Student: The target is the ArpU family transcriptional regulator from Lactobacillus.

Target sequence: MSSTTVVVNAYKFFNKYFDRILSIGGRLPMDLIPENLSNIKPSNDERFTPDIIQAETIAYCVALAINDCKNEPRKPYKTILIDVYLKELSNIDTMQEVGYEHSRYNVLKRQAMNEFAGRFNVYAIKAGVNLIIELSLA

Starting minibinder: MSAAERLYRRQLREVEEEYPDNPAVADAFEAMYEIIRARGGRLTLEERRRLFEVFEERASAQGLSEEQINELLRLLVELMMALAAE

A model of the two together, with the target as the first chain:
């Protein structure tokens, strides 16, 4: 009847689970950049197992959520997320691109992660994925 | 007052400010919060999807775009999590 909802910290999601989800779903991190969204929709082919389709669906939800994040000079959340988790650039390289020092960058990255989590959760619920990414404290 | 109630009051104010000429949007948001509160934020996946469907129908009837609806749904999930944490 009901399945248990998995609740995971956003940093743990990216650091511990993301690579495996991508692997199961046949994706690379760069496949999830906004330019590639039309190419990564989940398969509806009966030949794929439910686990593969679920991984594809989670990856798609990640890509959608990142694409929806704010991206303005004071709130460059989409750029931060793409650089750190899809392009796998260092935090130093990302800081230089968005133009902020360590202290302010750390605040912005936390805010980007929280916005991502909120947007991911909406897409995941719509897609029937029983996963909630935990929002960090204010 | 609880952290969840404080969050709700702030969010409702934001909805009212964003849609000042369309009180039906705030009414729909309030109706969803009442359902969430009654469950203490602990909804099954099926209940969450149904709540989303009800809200989407009401908000779409008011002319809100998919982007606007998703933003409001994001606020509702935040309330679910805040209530469940209490």
């Amino acid at each position: 009847m009901s399945s248990t909802t998995v609740v995971v910290n956003a940093y743990k999601f990216f650091n511990k689970y993301f690579d495996r989800i991508l692997s199961i779903g046949g994706r690379l991190p760069m496949d999830l950049i906004p330019e590639n969204l039309s190419n990564i929709k989940p398969s509806n082919d009966e030949r794929f197992t439910p686990d593969i389709i679920q991984a594809e669906t989670i990856a798609y939800c990640v890509a959608l959520a990142i694409n929806d994040c704010k991206n303005e000079p004071r709130k460059p959340y989409k750029t931060i997320l793409i650089d750190v988790y899809l392009k796998e650039l260092s935090n130093i390289d990302t800081m230089q691109e968005v133009g902020y020092e360590h202290s302010r960058y750390n605040v912005l990255k936390r805010q980007a992660m929280n916005e991502f989590a909120g947007r991911f959760n909406v897409y995941a619920i719509k897609a029937g994925v029983n996963l909630i990414i935990e929002l960090s404290l204010a | 007052m609880s952290a969840a109630e404080r969050l709700y009051r702030r969010q409702l104010r934001e909805v009212e400010e964003e849609y000042p000429d369309n009180p039906a949007v705030a009414d729909a948001f309030e109706a969803m919060y009442e359902i969430i509160r009654a469950r203490g934020g602990r909804l099954t996946l099926e209940e969450r999807r149904r709540l989303f469907e009800v809200f989407e129908e009401r908000a779409s009837a008011q002319g809100l775009s998919e982007e606007q609806i998703n933003e409001l749904l994001r606020l509702l999930v935040e309330l679910m999590m805040a209530l469940a944490a209490e």

Tutor: Every structure and outcome here is a computed prediction, with nothing measured in a lab.

Student: Would changing the starting binder by R48F and M81R improve predicted binding?

Tutor: No, it's a lateral move. On binder helix 3, F48 still touches target I125 but loses arginine's hydrogen bonds to T5 and N130. On helix 4, R81 trades packing against target I132 and E134 for a salt bridge to E134. These effects may cancel, and the start remains the running best.

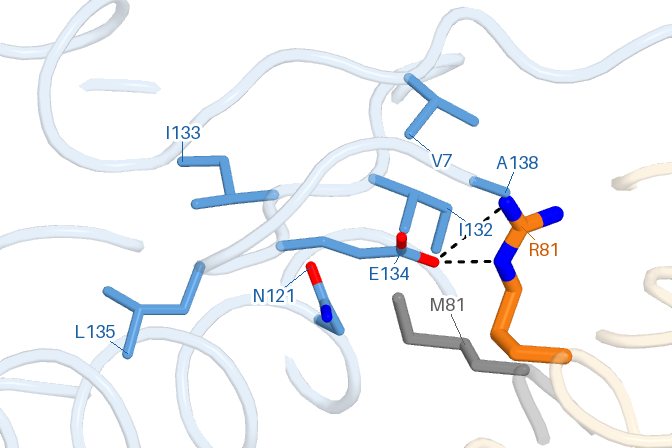
Binder M81R near target I132 and E134, with the old side chain gray, the new orange and target residues blue. Only one of the repeated predictions is pictured each time, with dashes for its possible hydrogen bonds; the discussion ignores those that don't recur across predictions.

Student: Quick check on R49E with L75Y: gain, loss or wash?

Tutor: A predicted loss. Binder R49 hydrogen-bonds to the target backbone at I125 and K126, while binder L75 has no steady contact. Glutamate cannot donate those bonds, a possible cause, though the variant has no reliable pose.

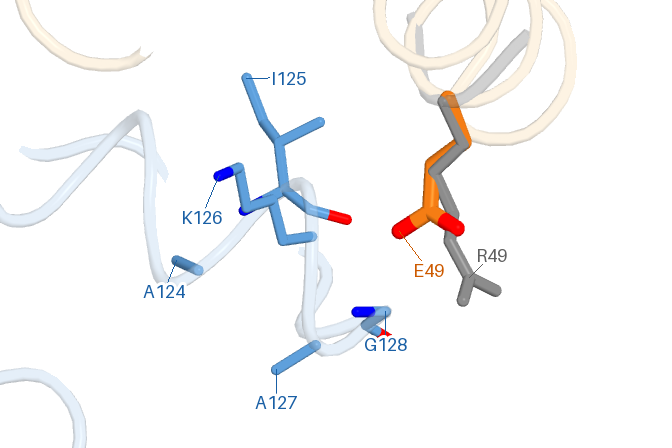
Binder R49E overlaid on the earlier pose, beside target I125 and K126.

Student: Tell me plainly whether E56D with M81N helps or harms.

Tutor: It harms predicted binding badly and leaves the placement uncertain. The shorter aspartate may strain the salt bridge to target K126, and asparagine probably covers target I132 less well than methionine.

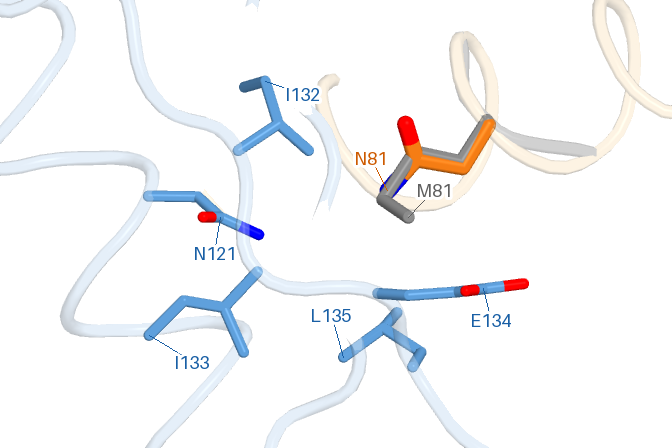
Binder M81N overlaid on the earlier pose, near target I132 and E134.

Student: Rank L45N with L73V against the running best.

Tutor: The running best is predicted to bind far more strongly. Binder L45 rests against target loop residues G128 and N130, and binder L73 against target V122. The variant doesn't dock convincingly, perhaps because polar asparagine and shorter valine weaken that packing.

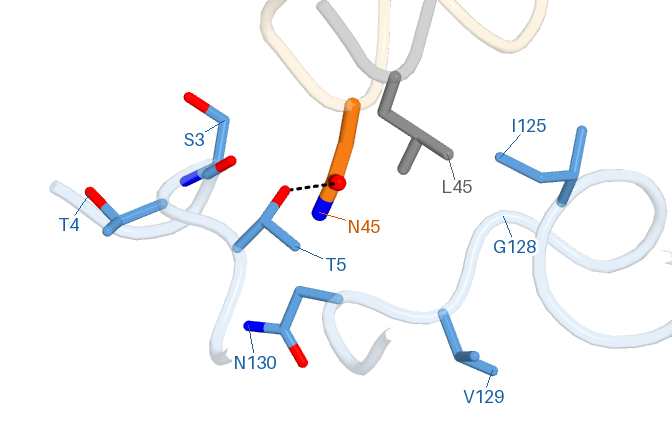
Binder L45N beside target G128 and N130.

Student: Would swapping in E71Y and M81R be an improvement?

Tutor: No, a predicted setback, with no dependable pose. Tyrosine cannot keep binder E71's salt bridge to target R119. That is the likelier cause, since M81R is tolerated in the first step, albeit with a different partner.

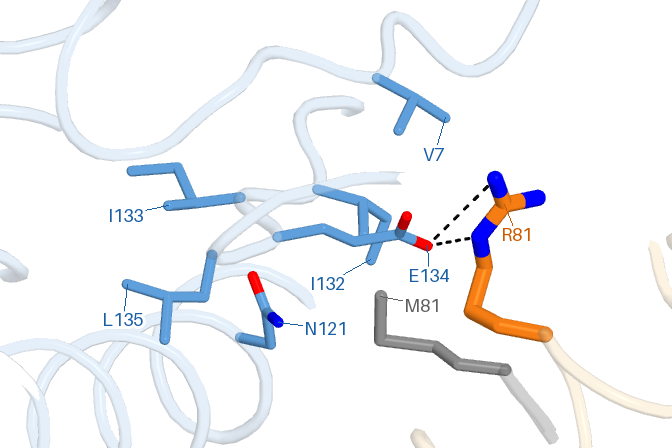
Binder M81R near target I132, E134 and L135.

Student: T44V with R49Y: gain, loss or wash?

Tutor: A computed loss. Binder loop residue T44 only grazes target S2, so I suspect the loss of binder R49's bonds to the target backbone. The new arrangement is too uncertain to tell.

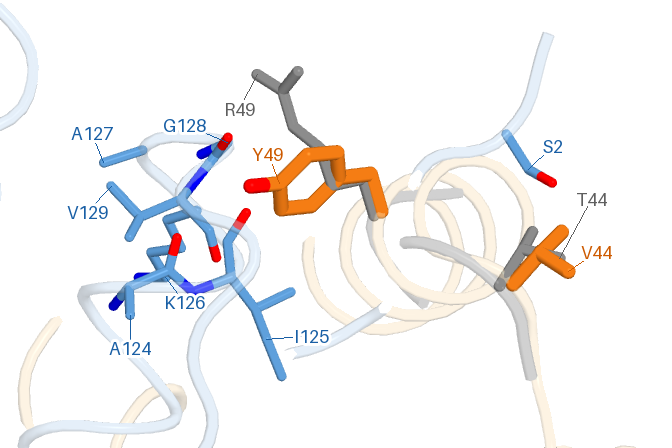
Binder R49Y and T44V overlaid on the earlier pose, with target S2, I125 and K126.

Student: Does N70W with M81Y help or harm?

Tutor: It harms modelled binding greatly, and no clear pose emerges. Binder N70 hydrogen-bonds to target K126, and flexible M81 lies against target I132. Bulky rings may fit poorly at either place.

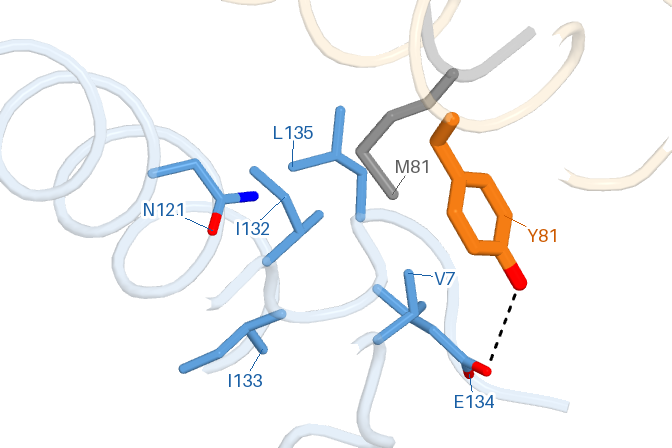
Binder M81Y near target I132 and E134.

Student: Which binds more strongly, R49S with E56D or the running best?

Tutor: The running best, by a wide predicted margin. Both changes shorten side chains that hold target K126, through its backbone and its charge respectively. The variant can't be placed reliably, but a second failure involving E56D suggests glutamate's reach matters.

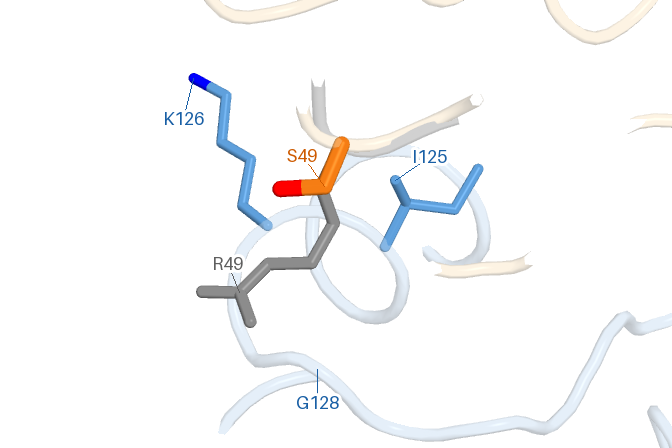
Binder R49S overlaid on the earlier pose, beside target I125, K126 and G128.

Student: Would adopting F52M and N70W improve things?

Tutor: No, a large predicted setback, without a settled pose. Binder F52 covers target V122, I125 and K126. Losing that ring, or binder N70's hydrogen bond, could be responsible.

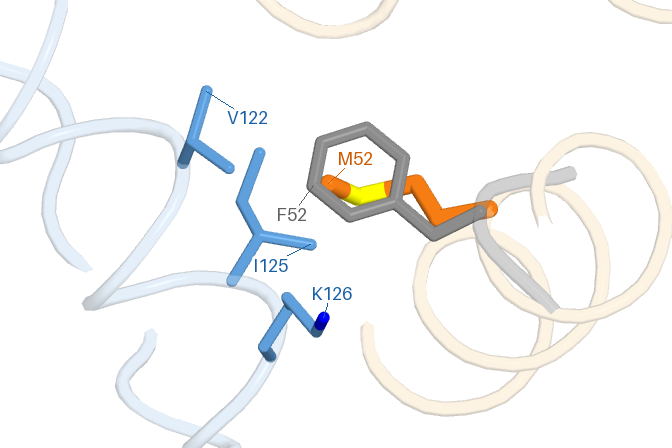
Binder F52M beside target V122, I125 and K126.

Student: Quick check on R49Q with E67N: gain, loss or wash?

Tutor: A large predicted gain, making this the running best. Binder Q49 keeps the backbone hydrogen bond and packing at target I125, giving up K126 and G128. Binder position 67 has no steady contact before or after. Glutamine may suit the site as a neutral donor with enough reach, but the contacts don't explain the gain or say which change earns it.

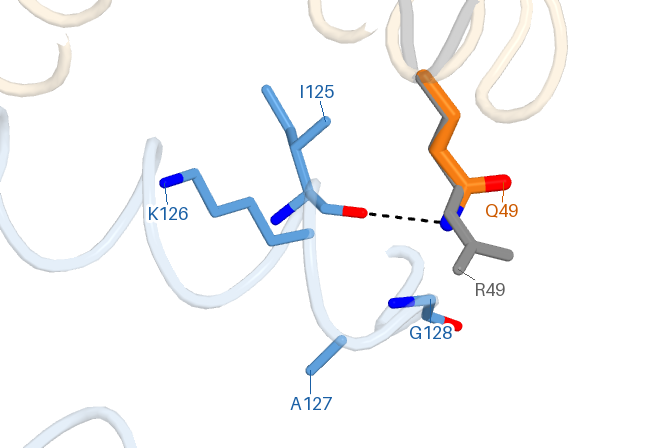
Binder R49Q beside target I125 and K126.

Student: Plainly, does adding R74A and M81Q help or harm?

Tutor: It harms predicted binding severely, leaving no trustworthy pose. Binder R74 leans on target G118 and R119, despite like charges at target K70 and R119. Binder M81 covers target I132, E134 and L135. Either change could cost packing.

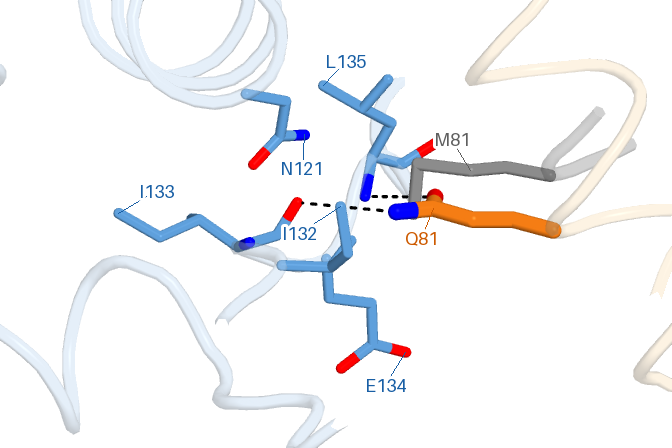
Binder M81Q near target I132, E134 and L135.

Student: Rank L45R with E78K against the running best.

Tutor: The running best is predicted to be far stronger. Binder R45 still meets target G128 and N130 but loses I125, and binder K78 loses glutamate's contact with target L135. Binder Q49 also lets go of target I125, so a looser hold there may contribute.

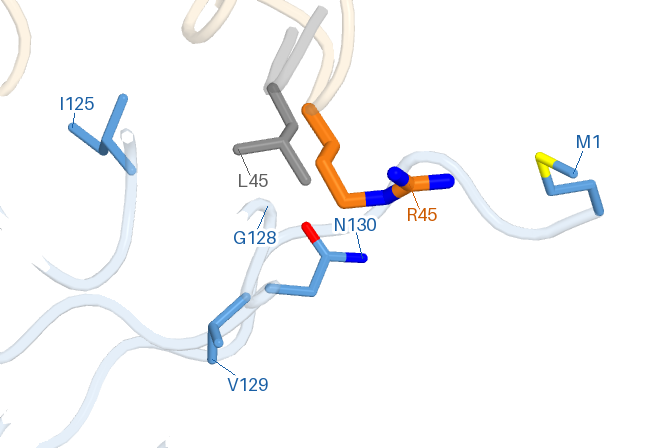
Binder L45R beside target I125, G128 and N130.

Student: Would switching to T44S with E78A be an improvement?

Tutor: Yes, a predicted improvement, and both carry forward. Binder S44 now brushes target S2, while A78 only skims target L135, where glutamate had packed. Removing negative charge near target E134 might help, but these light contacts offer little explanation.

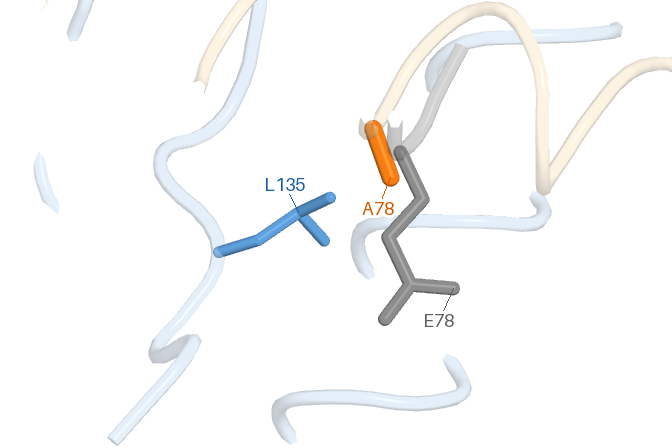
Binder E78A near target L135.

Student: R74A with L83F: gain, loss or wash?

Tutor: A computed gain, and the new running best. Binder A74 still touches target G118 without putting a positive charge beside R119. Binder N67 now hydrogen-bonds to that arginine, while binder N70 and V77 gain packing on target V122 and I125 respectively. Neither residue at binder position 83 makes steady contact. Relieved repulsion is a plausible cause, which casts suspicion on M81Q in the earlier R74A step.

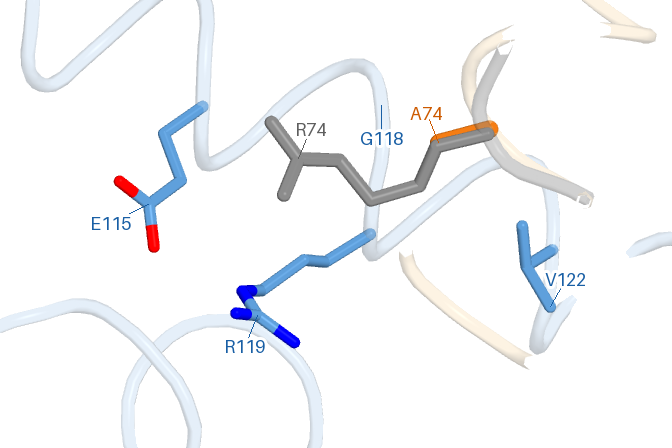
Binder R74A beside target G118 and R119.

Student: Does R48E with V77I help or harm?

Tutor: It harms predicted binding greatly, and the pose shifts. Binder R48's hydrogen bonds to target T5 and N130 vanish, as does binder V77's packing on target N121 and I125. Neither replacement makes steady contact. Charge reversal or extra bulk could be the cause.

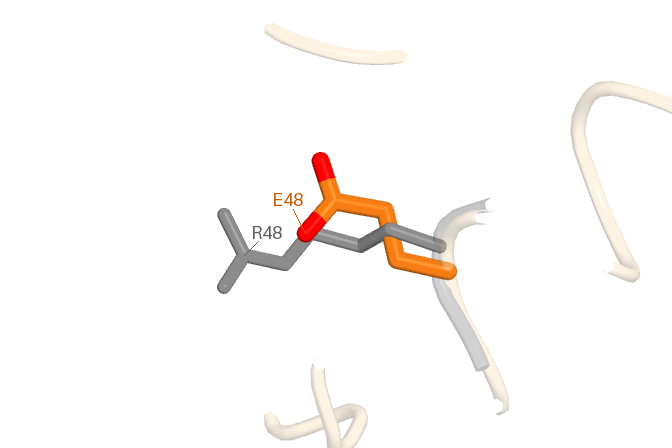
Binder R48E, with the old binder overlaid on the new pose.

Student: How does L45T with Q49Y rank against the running best?

Tutor: Far weaker in the prediction. Binder T45 loses leucine's contacts with target I125, G128 and N130. Binder Y49 touches target I125 without glutamine's backbone bond, and binder R48 loses its bond to target N130. A new salt bridge from binder E71 to target K70 apparently cannot compensate.

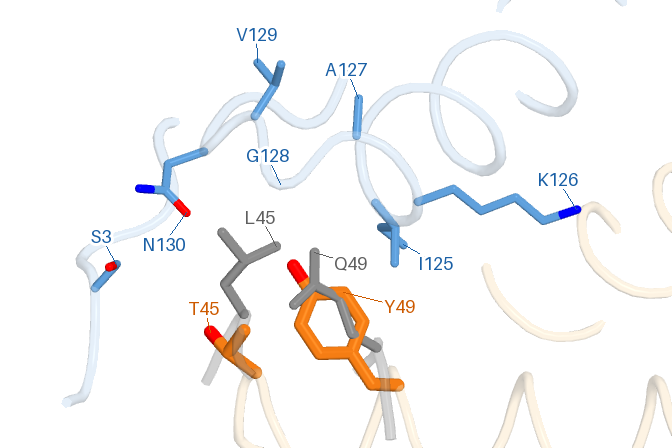
Binder Q49Y and L45T near target I125, G128 and N130.

Student: Would taking F52M with N67Y improve the running best?

Tutor: No, predicted binding is about level, so neither is kept. Binder M52 covers the same target residues as phenylalanine. Binder Y67 keeps a hydrogen bond to target R119 and adds packing and a backbone bond at target D68, while binder V77 loses target N121. Methionine's tolerance here hints that N70W drives the earlier setback with F52M.

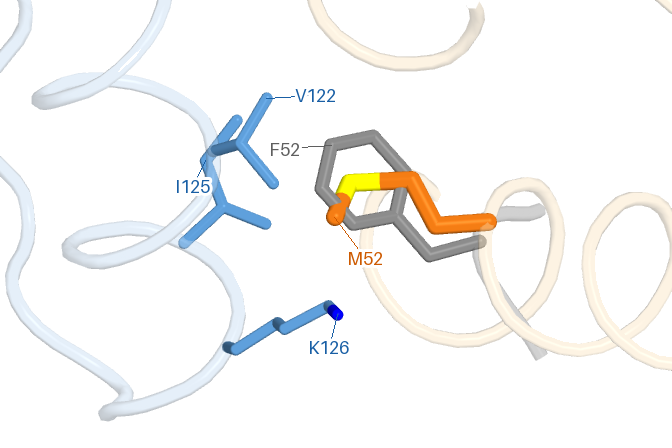
Binder F52M against target V122, I125 and K126.

Student: E56W with L73W: gain, loss or wash?

Tutor: A large predicted loss, with no credible pose. Binder W56 cannot form a salt bridge to target K126, and W73 may be too bulky where leucine meets target V122.

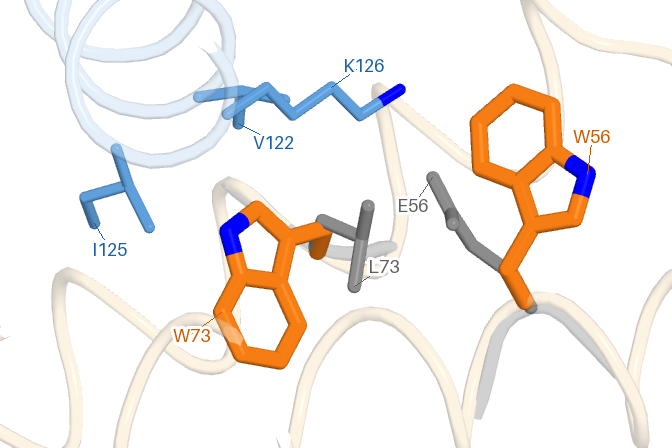
Binder L73W and E56W overlaid on the earlier pose, near target V122 and K126.

Student: Which design is best overall?

Tutor: The one carrying T44S, R49Q, E67N, R74A, E78A and L83F. It is predicted to bind far better than the start, with a confidently modelled interface.

Final sequence: MSAAERLYRRQLREVEEEYPDNPAVADAFEAMYEIIRARGGRLSLEERQRLFEVFEERASAQGLSENQINELLALLVALMMAFAAE

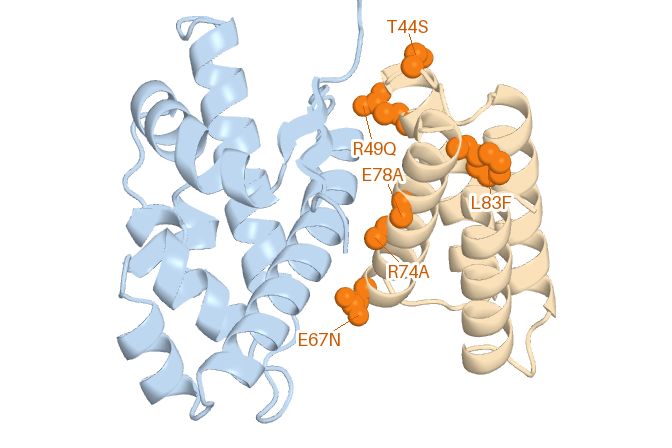
The final complex, with the target pale blue, the binder pale orange and changed side chains as orange spheres.

Student: What does this target want from a binder?

Tutor: The predictions favor nonpolar packing from binder helices 3 and 4: F52, L73 and V77 around target V122 and I125, L45 against the target's G128 loop, and M81 over target I132 and E134.

Around that core, they favor hydrogen bonds from binder R48 to target T5 and N130, Q49 to the target's I125 backbone, N67 to target R119, and N70 to target K126. Binder glutamates 56 and 71 pair with target K126 and R119, and small, neutral residues appear to suit binder positions 74 and 78.

Because changes come in pairs, individual preferences are inferences. Still, the predictions argue against polar residues at binder position 45, acids at 48 or 49, shortening E56, amides at 81, and tryptophan at 56, 70 or 73.